Side-chain swaps in a minibinder against FliT

The target is the flagellar protein FliT from Pseudomonadaceae.

Target sequence: MTLAVERIEQTRAALGTALADQDWEAVARLDLECRQHVDAAMLEPMDDDSDLKRSLEGLLMLYRQLVQEVTRQRENVAEEIIRVNRSHKGAKVYQLFG

Starting binder sequence: PNETPEERGRREAYKGFFKLFTALLGEEAREFPTSYDDMSLEEFLALLERYLEFLQRWFAQLDRFAGLDPDQ

Folding the sequences together gives this model.
């Protein structure tokens, strides 16, 4: 296992924890870090890419969950826009919580 | 002022998404409001949609990488 693959695994674990805790600021930061580590790993010449492939498959599972969660948030906002437009206009993001 | 901890957590989450998207856009992020509190729901929806497109492209790249170039 290369250092680049090890960094991917560490970041995947941290990103999974952040997603489970719904710590979106951490999710955003770790998403950017994860991309950097994957890019670095893809630039390394490797004779044995089995650990990299396994790590990327683990990332796919995690990012599927993230896409699902962001999709849910988009749907919630879209529904609120419809509700607000039928009643009054100009609602701000903070109105989702009150 | 009387928001629950859960409501505050969701508000902080939307701030995190705003920061991520503006960081990804760099100079282009200047055209968005400087605070999410001033952002309309429609602008926030657009932000989420752009982030989702970004994630979906990344997901497709990861799928290709994990499949080791299925078009070979």
């Amino acid at each position: 296992m290369t250092l680049a693959v090890e960094r991917i695994e560490q970041t995947r674990a941290a990103l999974g924890t952040a997603l489970a805790d719904q710590d979106w600021e951490a999710v955003a930061r770790l998403d950017l870090e994860c991309r950097q580590h994957v890019d670095a790993a893809m630039l390394e010449p490797m004779d044995d890419d089995s650990d990299l492939k396994r790590s990327l498959e683990g990332l796919l599972m995690l990012y599927r969950q993230l896409v699902q969660e962001v999709t849910r948030q988009r749907e919630n906002v879209a529904e609120e826009i419809i509700r607000v437009n039928r009643s009054h206009k100009g609602a701000k993001v903070y109105q989702l919580f009150g | 002022p009387n928001e629950t901890p859960e409501e505050r957590g969701r508000r902080e989450a939307y701030k995190g998404f705003f920061k991520l998207f503006t960081a990804l856009l760099g100079e282009e992020a200047r055209e968005f409001p400087t605070s999410y509190d001033d952002m309309s729901l429609e602008e926030f929806l657009a932000l989420l949609e752009r982030y989702l497109e970004f994630l979906q492209r990344w997901f497709a790249q990861l799928d290709r990488f994990a499949g080791l170039d299925p078009d070979q």

Every structure and outcome here is computed, so a design's standing reflects its predicted interface and not a measured affinity.

The first design is R10Y/Y14V/W58I. The binder's R10 and Y14, on helix 1, make no lasting contact, while W58, on helix 3, lies against the target's R35, V38 and Y63. In silico the design underperforms the start by a wide margin, and it cannot be placed on FliT with confidence. Losing the broad tryptophan ring is a plausible cause, though the swaps are not tested apart. The start remains the template, the best design so far and the one on which new swaps are made.

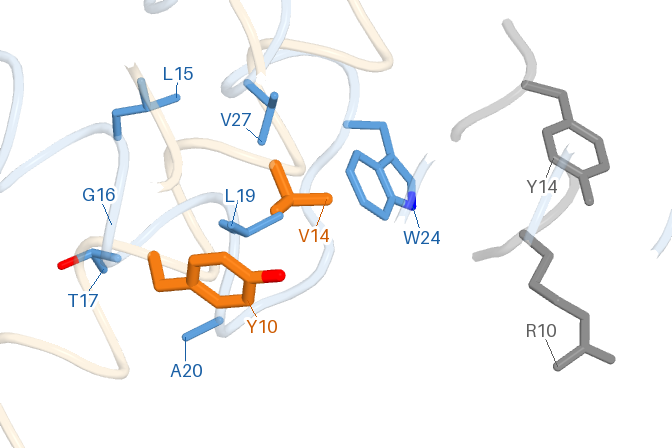
R10Y and Y14V are laid onto the earlier pose near the target's L19, A20, W24 and V27, with old side chains gray, new ones orange and target residues blue. These views use one predicted model apiece and draw its polar contacts as dashes; a bond that most other predictions lack is treated as absent in the text.

R11I replaces a helix 1 arginine that has no steady partner on FliT. The design performs on a par with the template and is not kept. Isoleucine finds no partner either, which probably explains why removing the charge matters so little.

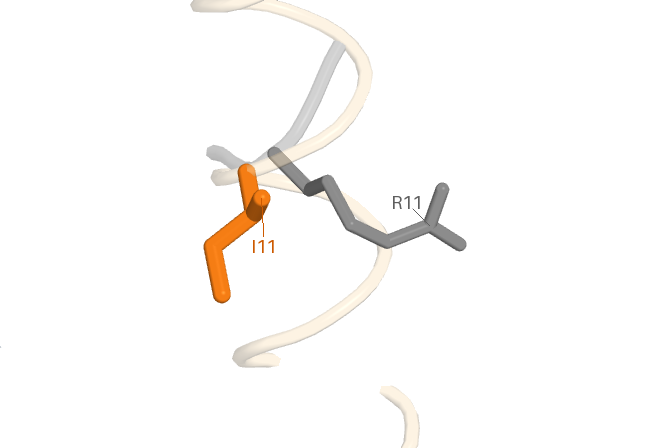
R11I is shown with the old binder laid onto the new pose and no target residue near enough to draw.

A13N changes a helix 1 alanine that rests on the target's W24. This design outperforms the template in silico and takes its place. The asparagine lies against the target's D23 and W24 and hydrogen-bonds to the backbone of Q22, W24 and E25. Where a loop enters a helix, as here, backbone groups often lack partners, and a short amide seems well suited to them.

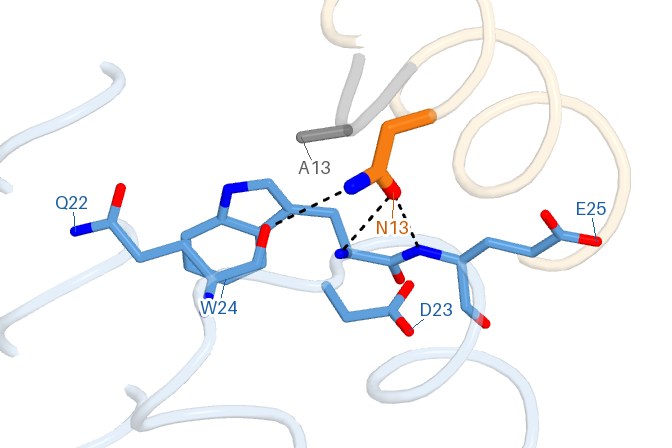
A13N appears beside the target's Q22, D23, W24 and E25.

N13W exchanges that backbone-bonding asparagine for a large ring. The computed result is about even, and N13 stays. Tryptophan gives up the hydrogen bonds but spreads over the target's W24, V70 and Q73, so the added packing may make up for their loss.

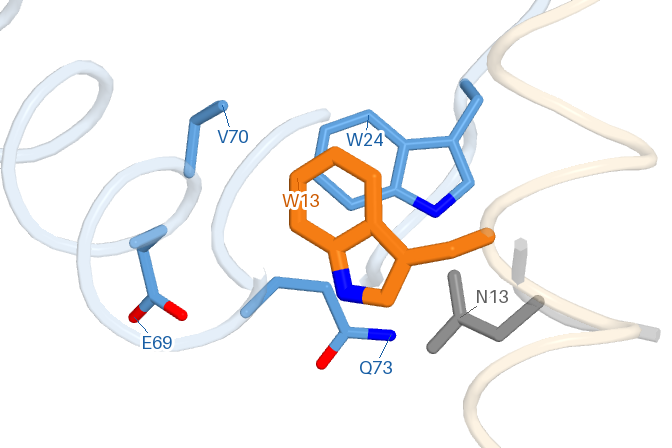
N13W is shown in an overlay with the target's W24, E69, V70 and Q73.

N13H puts histidine in place of the same asparagine, the partner of the target's Q22 to E25 stretch. It underperforms in silico. Histidine holds no steady contact, and the binder's L48 and L52 lose touch with the target's Q73 and V67, respectively. It apparently supplies neither the bonds of asparagine nor the packing of tryptophan.

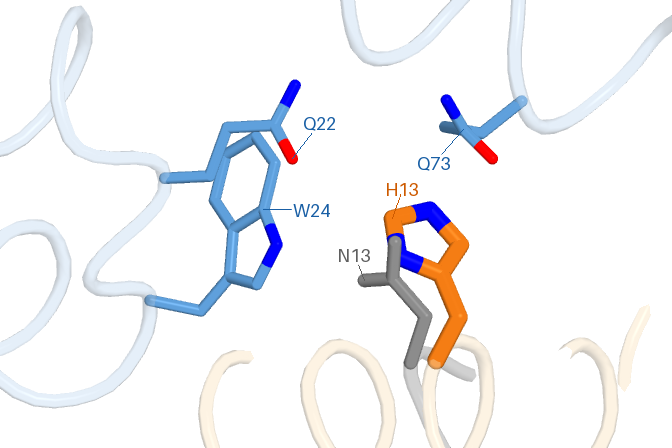
An overlay shows N13H near the target's Q22, W24 and Q73.

N13Y/L24I/L55Y alters the asparagine again, along with the binder's L24, which touches the target's L32, and L55, which meets the target's Y63, L66 and V67. The template outperforms this design in silico. Y13 now hydrogen-bonds to the target's E69 and Q73, and I24 reaches its A28, D31 and L32. Y55 bonds to the target's D31, while the binder's Y51 loses its own bond to that residue. The new polar contacts may merely replace old ones, and no single swap can be blamed.

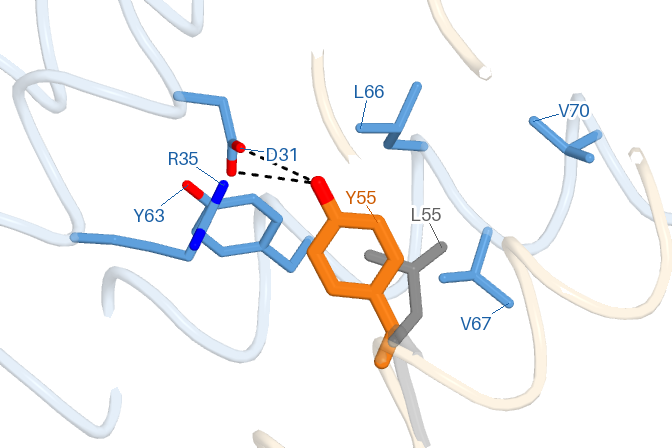
L55Y is drawn among the target's D31, R35, Y63, L66, V67 and V70.

In F17L/L52Y/L62H, the outgoing F17 touches the target's W24 and A28, L52 its V67, V70 and T71, and L62 its V38, L59, L60 and Y63. The design underperforms heavily in silico. L17 meets the target's W24 and Q73, Y52 keeps only V67, and H62 trades its whole hydrophobic cluster for a hydrogen bond to the target's D39. A polar ring is probably a poor match for that cluster, although the other swaps may contribute.

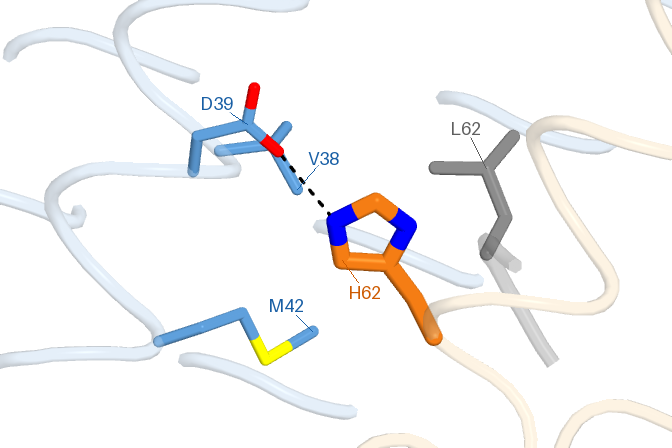
L62H appears in an overlay with the target's V38, D39 and M42.

L20F/L48K/A66I replaces a leucine on the target's E25, A28 and R29, a leucine on its Q73 and R74, and an alanine on its L56. In silico this falls far below the template. The binder shifts on FliT, with F20 against the target's V27, A28 and L66, I66 against its L56 and E57, and K48 against its V70 and close to the positive R74. Charge repulsion and extra bulk could each help displace the helices.

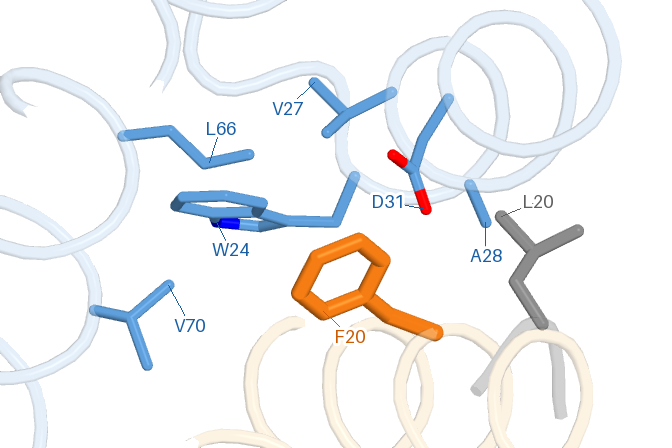
L20F is shown with the target's V27, A28 and L66, the old binder laid onto the new pose.

F17L alone removes the phenylalanine that lies on the target's W24 and A28. The design greatly outperforms the template in silico and becomes the new one. Leucine touches the target's W24 and Q73, the binder's N13 gains a hydrogen bond to Q73, and its K19 forms a salt bridge with the target's E25, though some other contacts lapse. The smaller side chain may let helix 1 settle more comfortably. The result also points to L52Y, L62H or the combination as the trouble in F17L/L52Y/L62H.

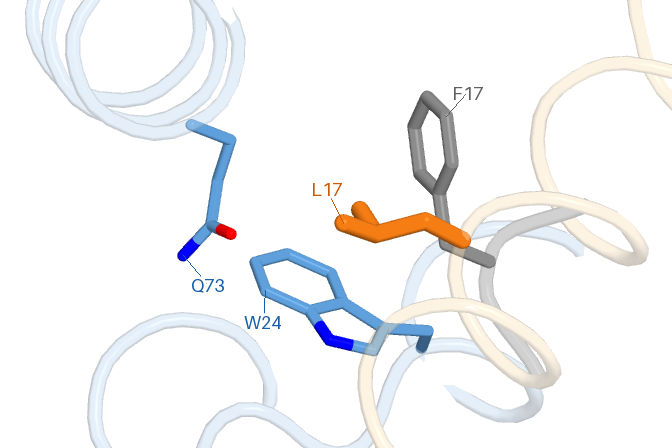
An overlay shows F17L beside the target's W24 and Q73.

Y14L changes a helix 1 tyrosine that, in this template, rests on the target's V77. It underperforms in silico. Leucine still touches V77, so that contact does not explain the drop. One possibility is that the longer, hydroxyl-tipped ring better suits the polar surroundings, including the target's E80.

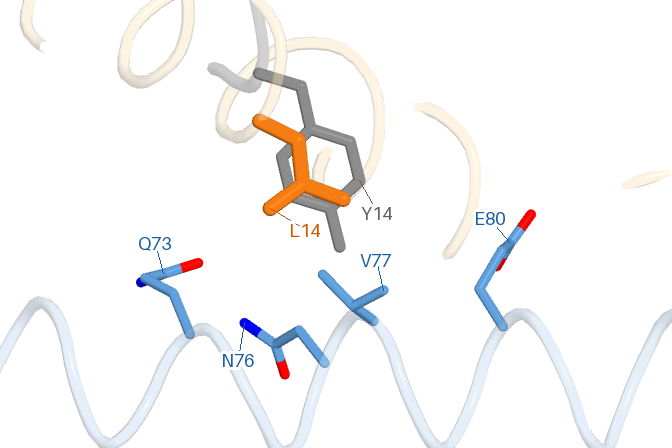
Y14L is drawn with the target's Q73, N76, V77 and E80.

A46E adds a charge at a helix 3 position with no regular contact. The design is level with the template in silico and is set aside. Glutamate also stays clear of FliT, presumably facing solvent.

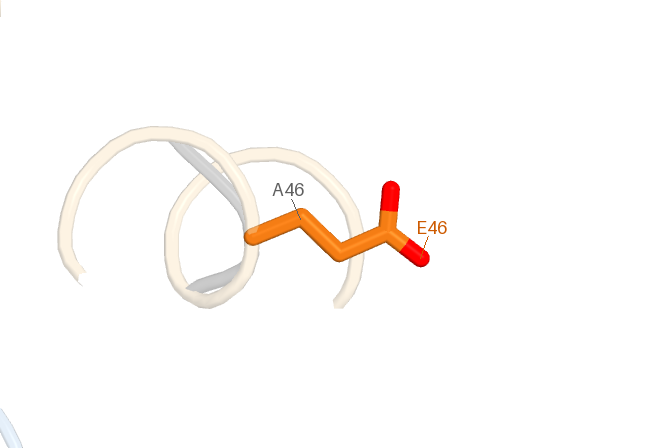
A46E is shown with no target residue close enough to draw.

E42D/F44W/L68E changes a glutamate on the target's I81, a phenylalanine on its V77, and a loop leucine that now has no steady partner. The design underperforms by a large margin in silico. D42 only grazes I81, W44 touches the target's V77 and V93, and E68 brushes its D49 and K53. The binder's L48 also leaves the target's V70. Looser packing along helix 3 may be responsible, but the contacts do not single out a cause.

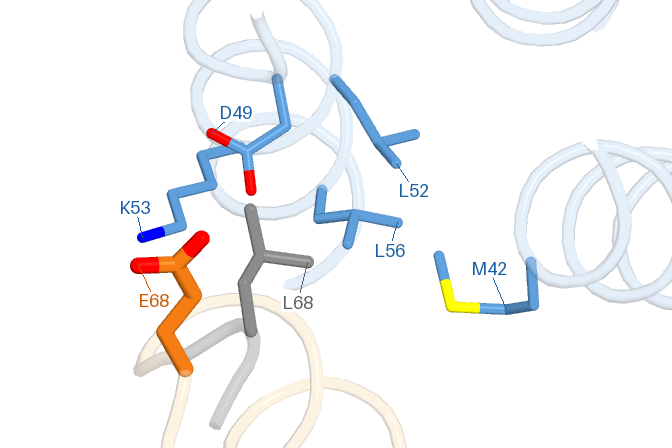
L68E appears near the target's M42, D49, L52, K53 and L56.

L52E puts an acid in place of a helix 3 leucine lying on the target's V70 and R74. In silico it sharply underperforms the template. The glutamate hydrogen-bonds to the target's T71 and forms a salt bridge with R74, but V70 loses its contacts with binder positions 21, 48 and 52. The binder's R10 also loses its salt bridge to the target's E80. The new polar pairs apparently cannot repay the cost of disturbing a hydrophobic patch and drawing a charge out of water.

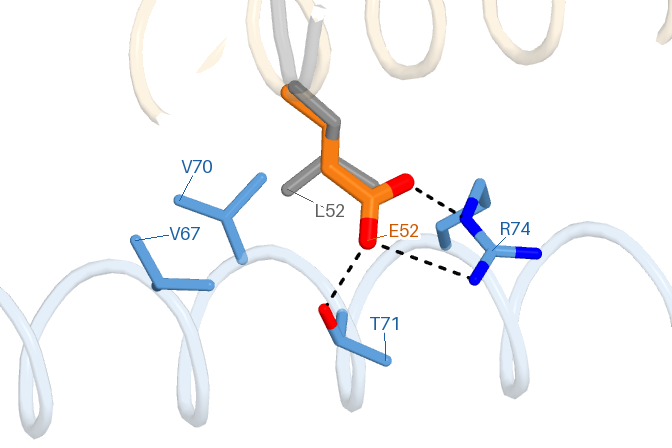
L52E is drawn with the target's V67, V70, T71 and R74.

G16A adds a methyl group to a helix 1 glycine that only skims the target's W24. Computed performance is essentially unchanged, and glycine stays. Alanine does settle against W24, but this small contact seems to add little.

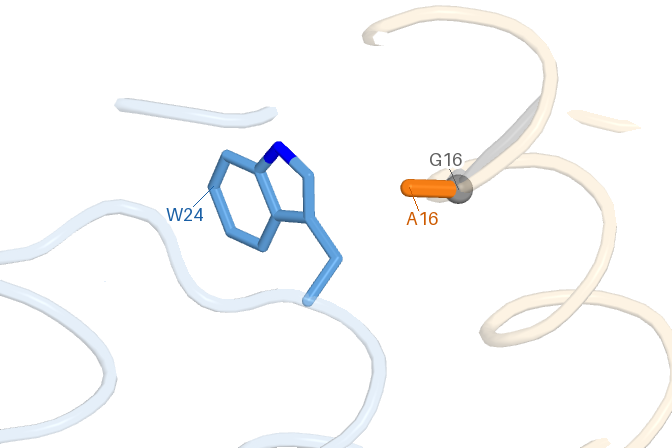
G16A is shown beside the target's W24.

In L24G/F59I/D63K, the outgoing L24 covers the target's A28, D31 and L32, F59 lies on its L60 and R64, and D63 just reaches L60. The design outperforms the template in silico, and all three swaps are carried forward. The backbone of G24 hydrogen-bonds to the target's R35, which the binder's F54 now touches too. I59 keeps the old contacts and adds the target's Y63, while K63 leans on L60 despite the like charge of R64 nearby. Smaller residues at 24 and 59 may allow a closer fit, but the credit belongs to the set.

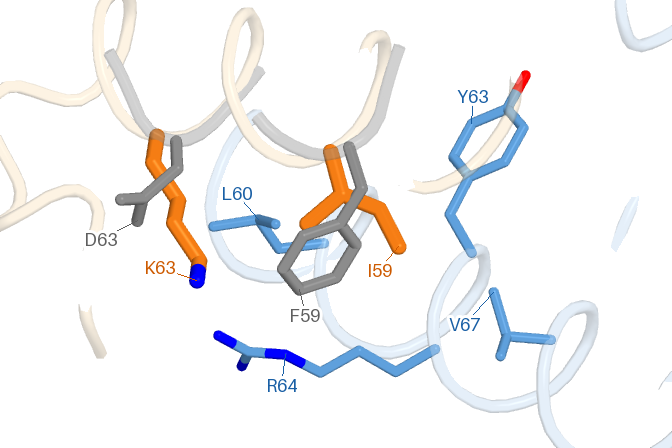
F59I and D63K appear with the target's L60, Y63, R64 and V67.

G16L places a larger side chain on the glycine at the edge of the target's W24. The design roughly ties with the template in silico and is not adopted. Leucine touches the target's W24 and E25, while the binder's K19 stops resting against E25. Taken with G16A, this suggests a tolerant rim position where extra contact earns little.

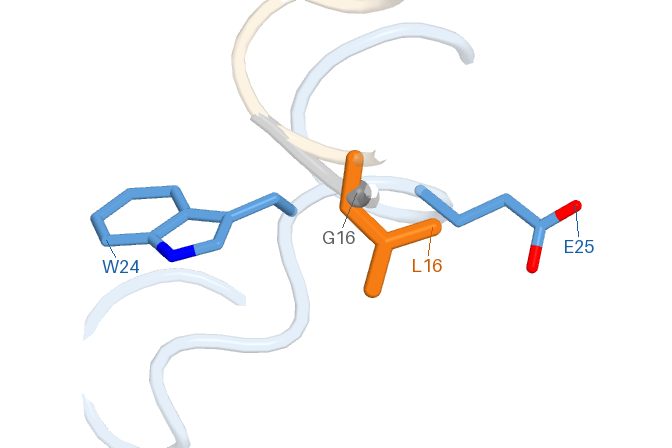
G16L is drawn beside the target's W24 and E25.

Y51R replaces a helix 3 tyrosine that sits on the target's V70. The template far outperforms it in silico. Arginine forms a salt bridge with the target's D31 but comes close to its positive R35, which loses both the hydrogen bond to the binder's G24 and the contact with F54. The likely cost is twofold: a ring is removed from V70, and the arrangement around R35 is upset.

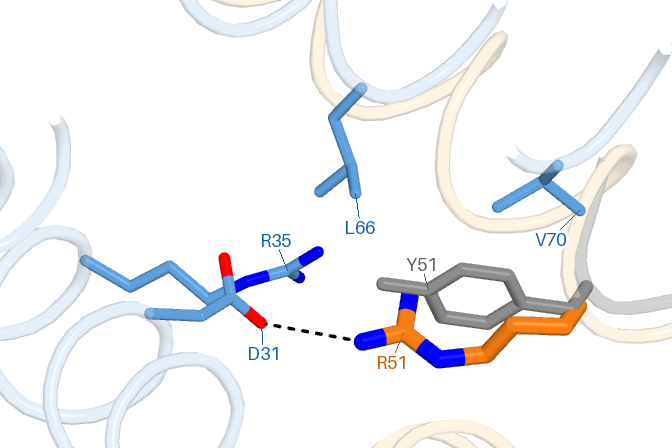
Y51R is shown among the target's D31, R35, L66 and V70.

N13Q/G24Q/E42W changes the asparagine now bonded to the target's W24 and Q73, the glycine bonded to its R35, and the glutamate on its I81. This design underperforms in silico. Q13 bonds to the target's Q22 instead. Q24 bonds to the target's R35 and the backbone of A28 while touching D31 and L32, and W42 stays on I81. Losing the asparagine's link between two target helices may outweigh the additions, though the swaps are not separated.

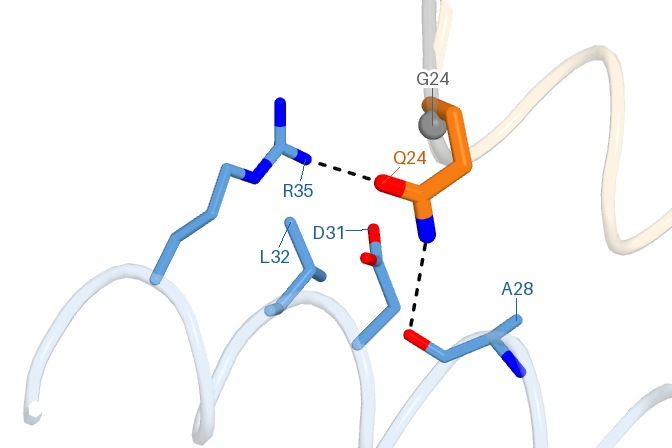
G24Q appears with the target's A28, D31, L32 and R35.

L17M/L48M/Y51I replaces a leucine on the target's W24 and Q73, a leucine on its V70, Q73 and R74, and the tyrosine on V70. In silico the result underperforms the template. M17 adds V70 to its contacts, M48 trades V70 for the target's V77, and I51 hardly reaches V70. The bond from the binder's G24 to the target's R35 disappears, as it does with Y51R. This hints that tyrosine supports that region, though the methionines may share the blame.

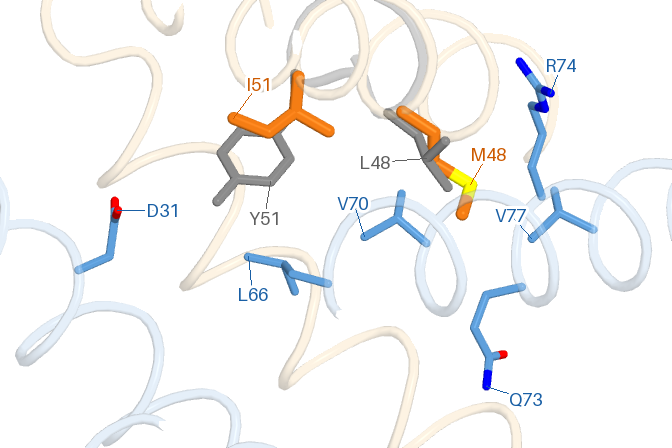
L48M and Y51I are drawn with the target's D31, L66, V70, Q73, R74 and V77.

The best design of the series carries A13N/F17L/L24G/F59I/D63K. It far outperforms the start in silico, and its interface is predicted with confidence.

Final binder sequence: PNETPEERGRRENYKGLFKLFTAGLGEEAREFPTSYDDMSLEEFLALLERYLEFLQRWIAQLKRFAGLDPDQ

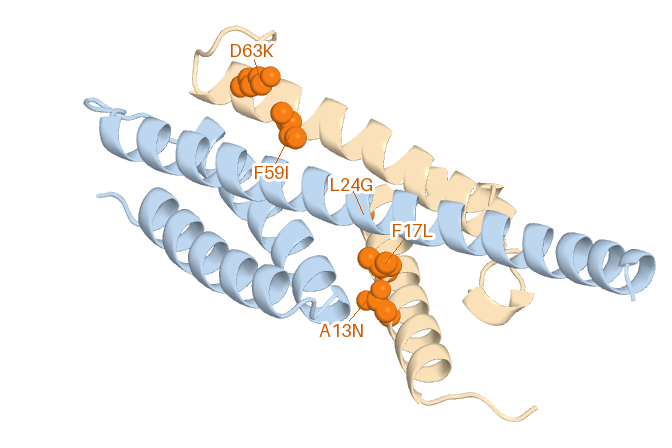
The whole final complex is shown with the target pale blue, the binder pale orange and the side chains that differ from the start as orange spheres.

Against FliT, the predictions favor a long hydrophobic face on binder helix 3. L41, F44 and L45 cover the target's V77 and I81 region, and L48, Y51, L52 and L55 cover the stretch from its L66 to R74. W58, I59, L62 and F65 meet the surface formed by its V38, M42, L60 and Y63. Single swaps give the clearest support to tyrosine at 51 and leucine at 52, where the charged replacements fare far worse despite forming salt bridges. The case for the binder's L48, W58 and L62 rests on their contacts and on combined swaps.

On binder helix 1, the predictions favor leucine over phenylalanine at 17 and tyrosine over leucine at 14. Position 13 does well with an asparagine that can hydrogen-bond to the target's W24 and Q73, and tryptophan does about as well in the earlier template where it is tried. Glycine at 24 is favored as part of a set with isoleucine at 59 and lysine at 63. Modelled salt bridges flank the packing, from the binder's R10 to the target's E80 and from its K19 to the target's E25, while binder positions 11, 16 and 46 are indifferent to the swaps tried. The changes to avoid are those that bring charge onto the target's V70 patch, disturb the contacts around its R35, or give up hydrophobic packing on helix 3 for a polar bond.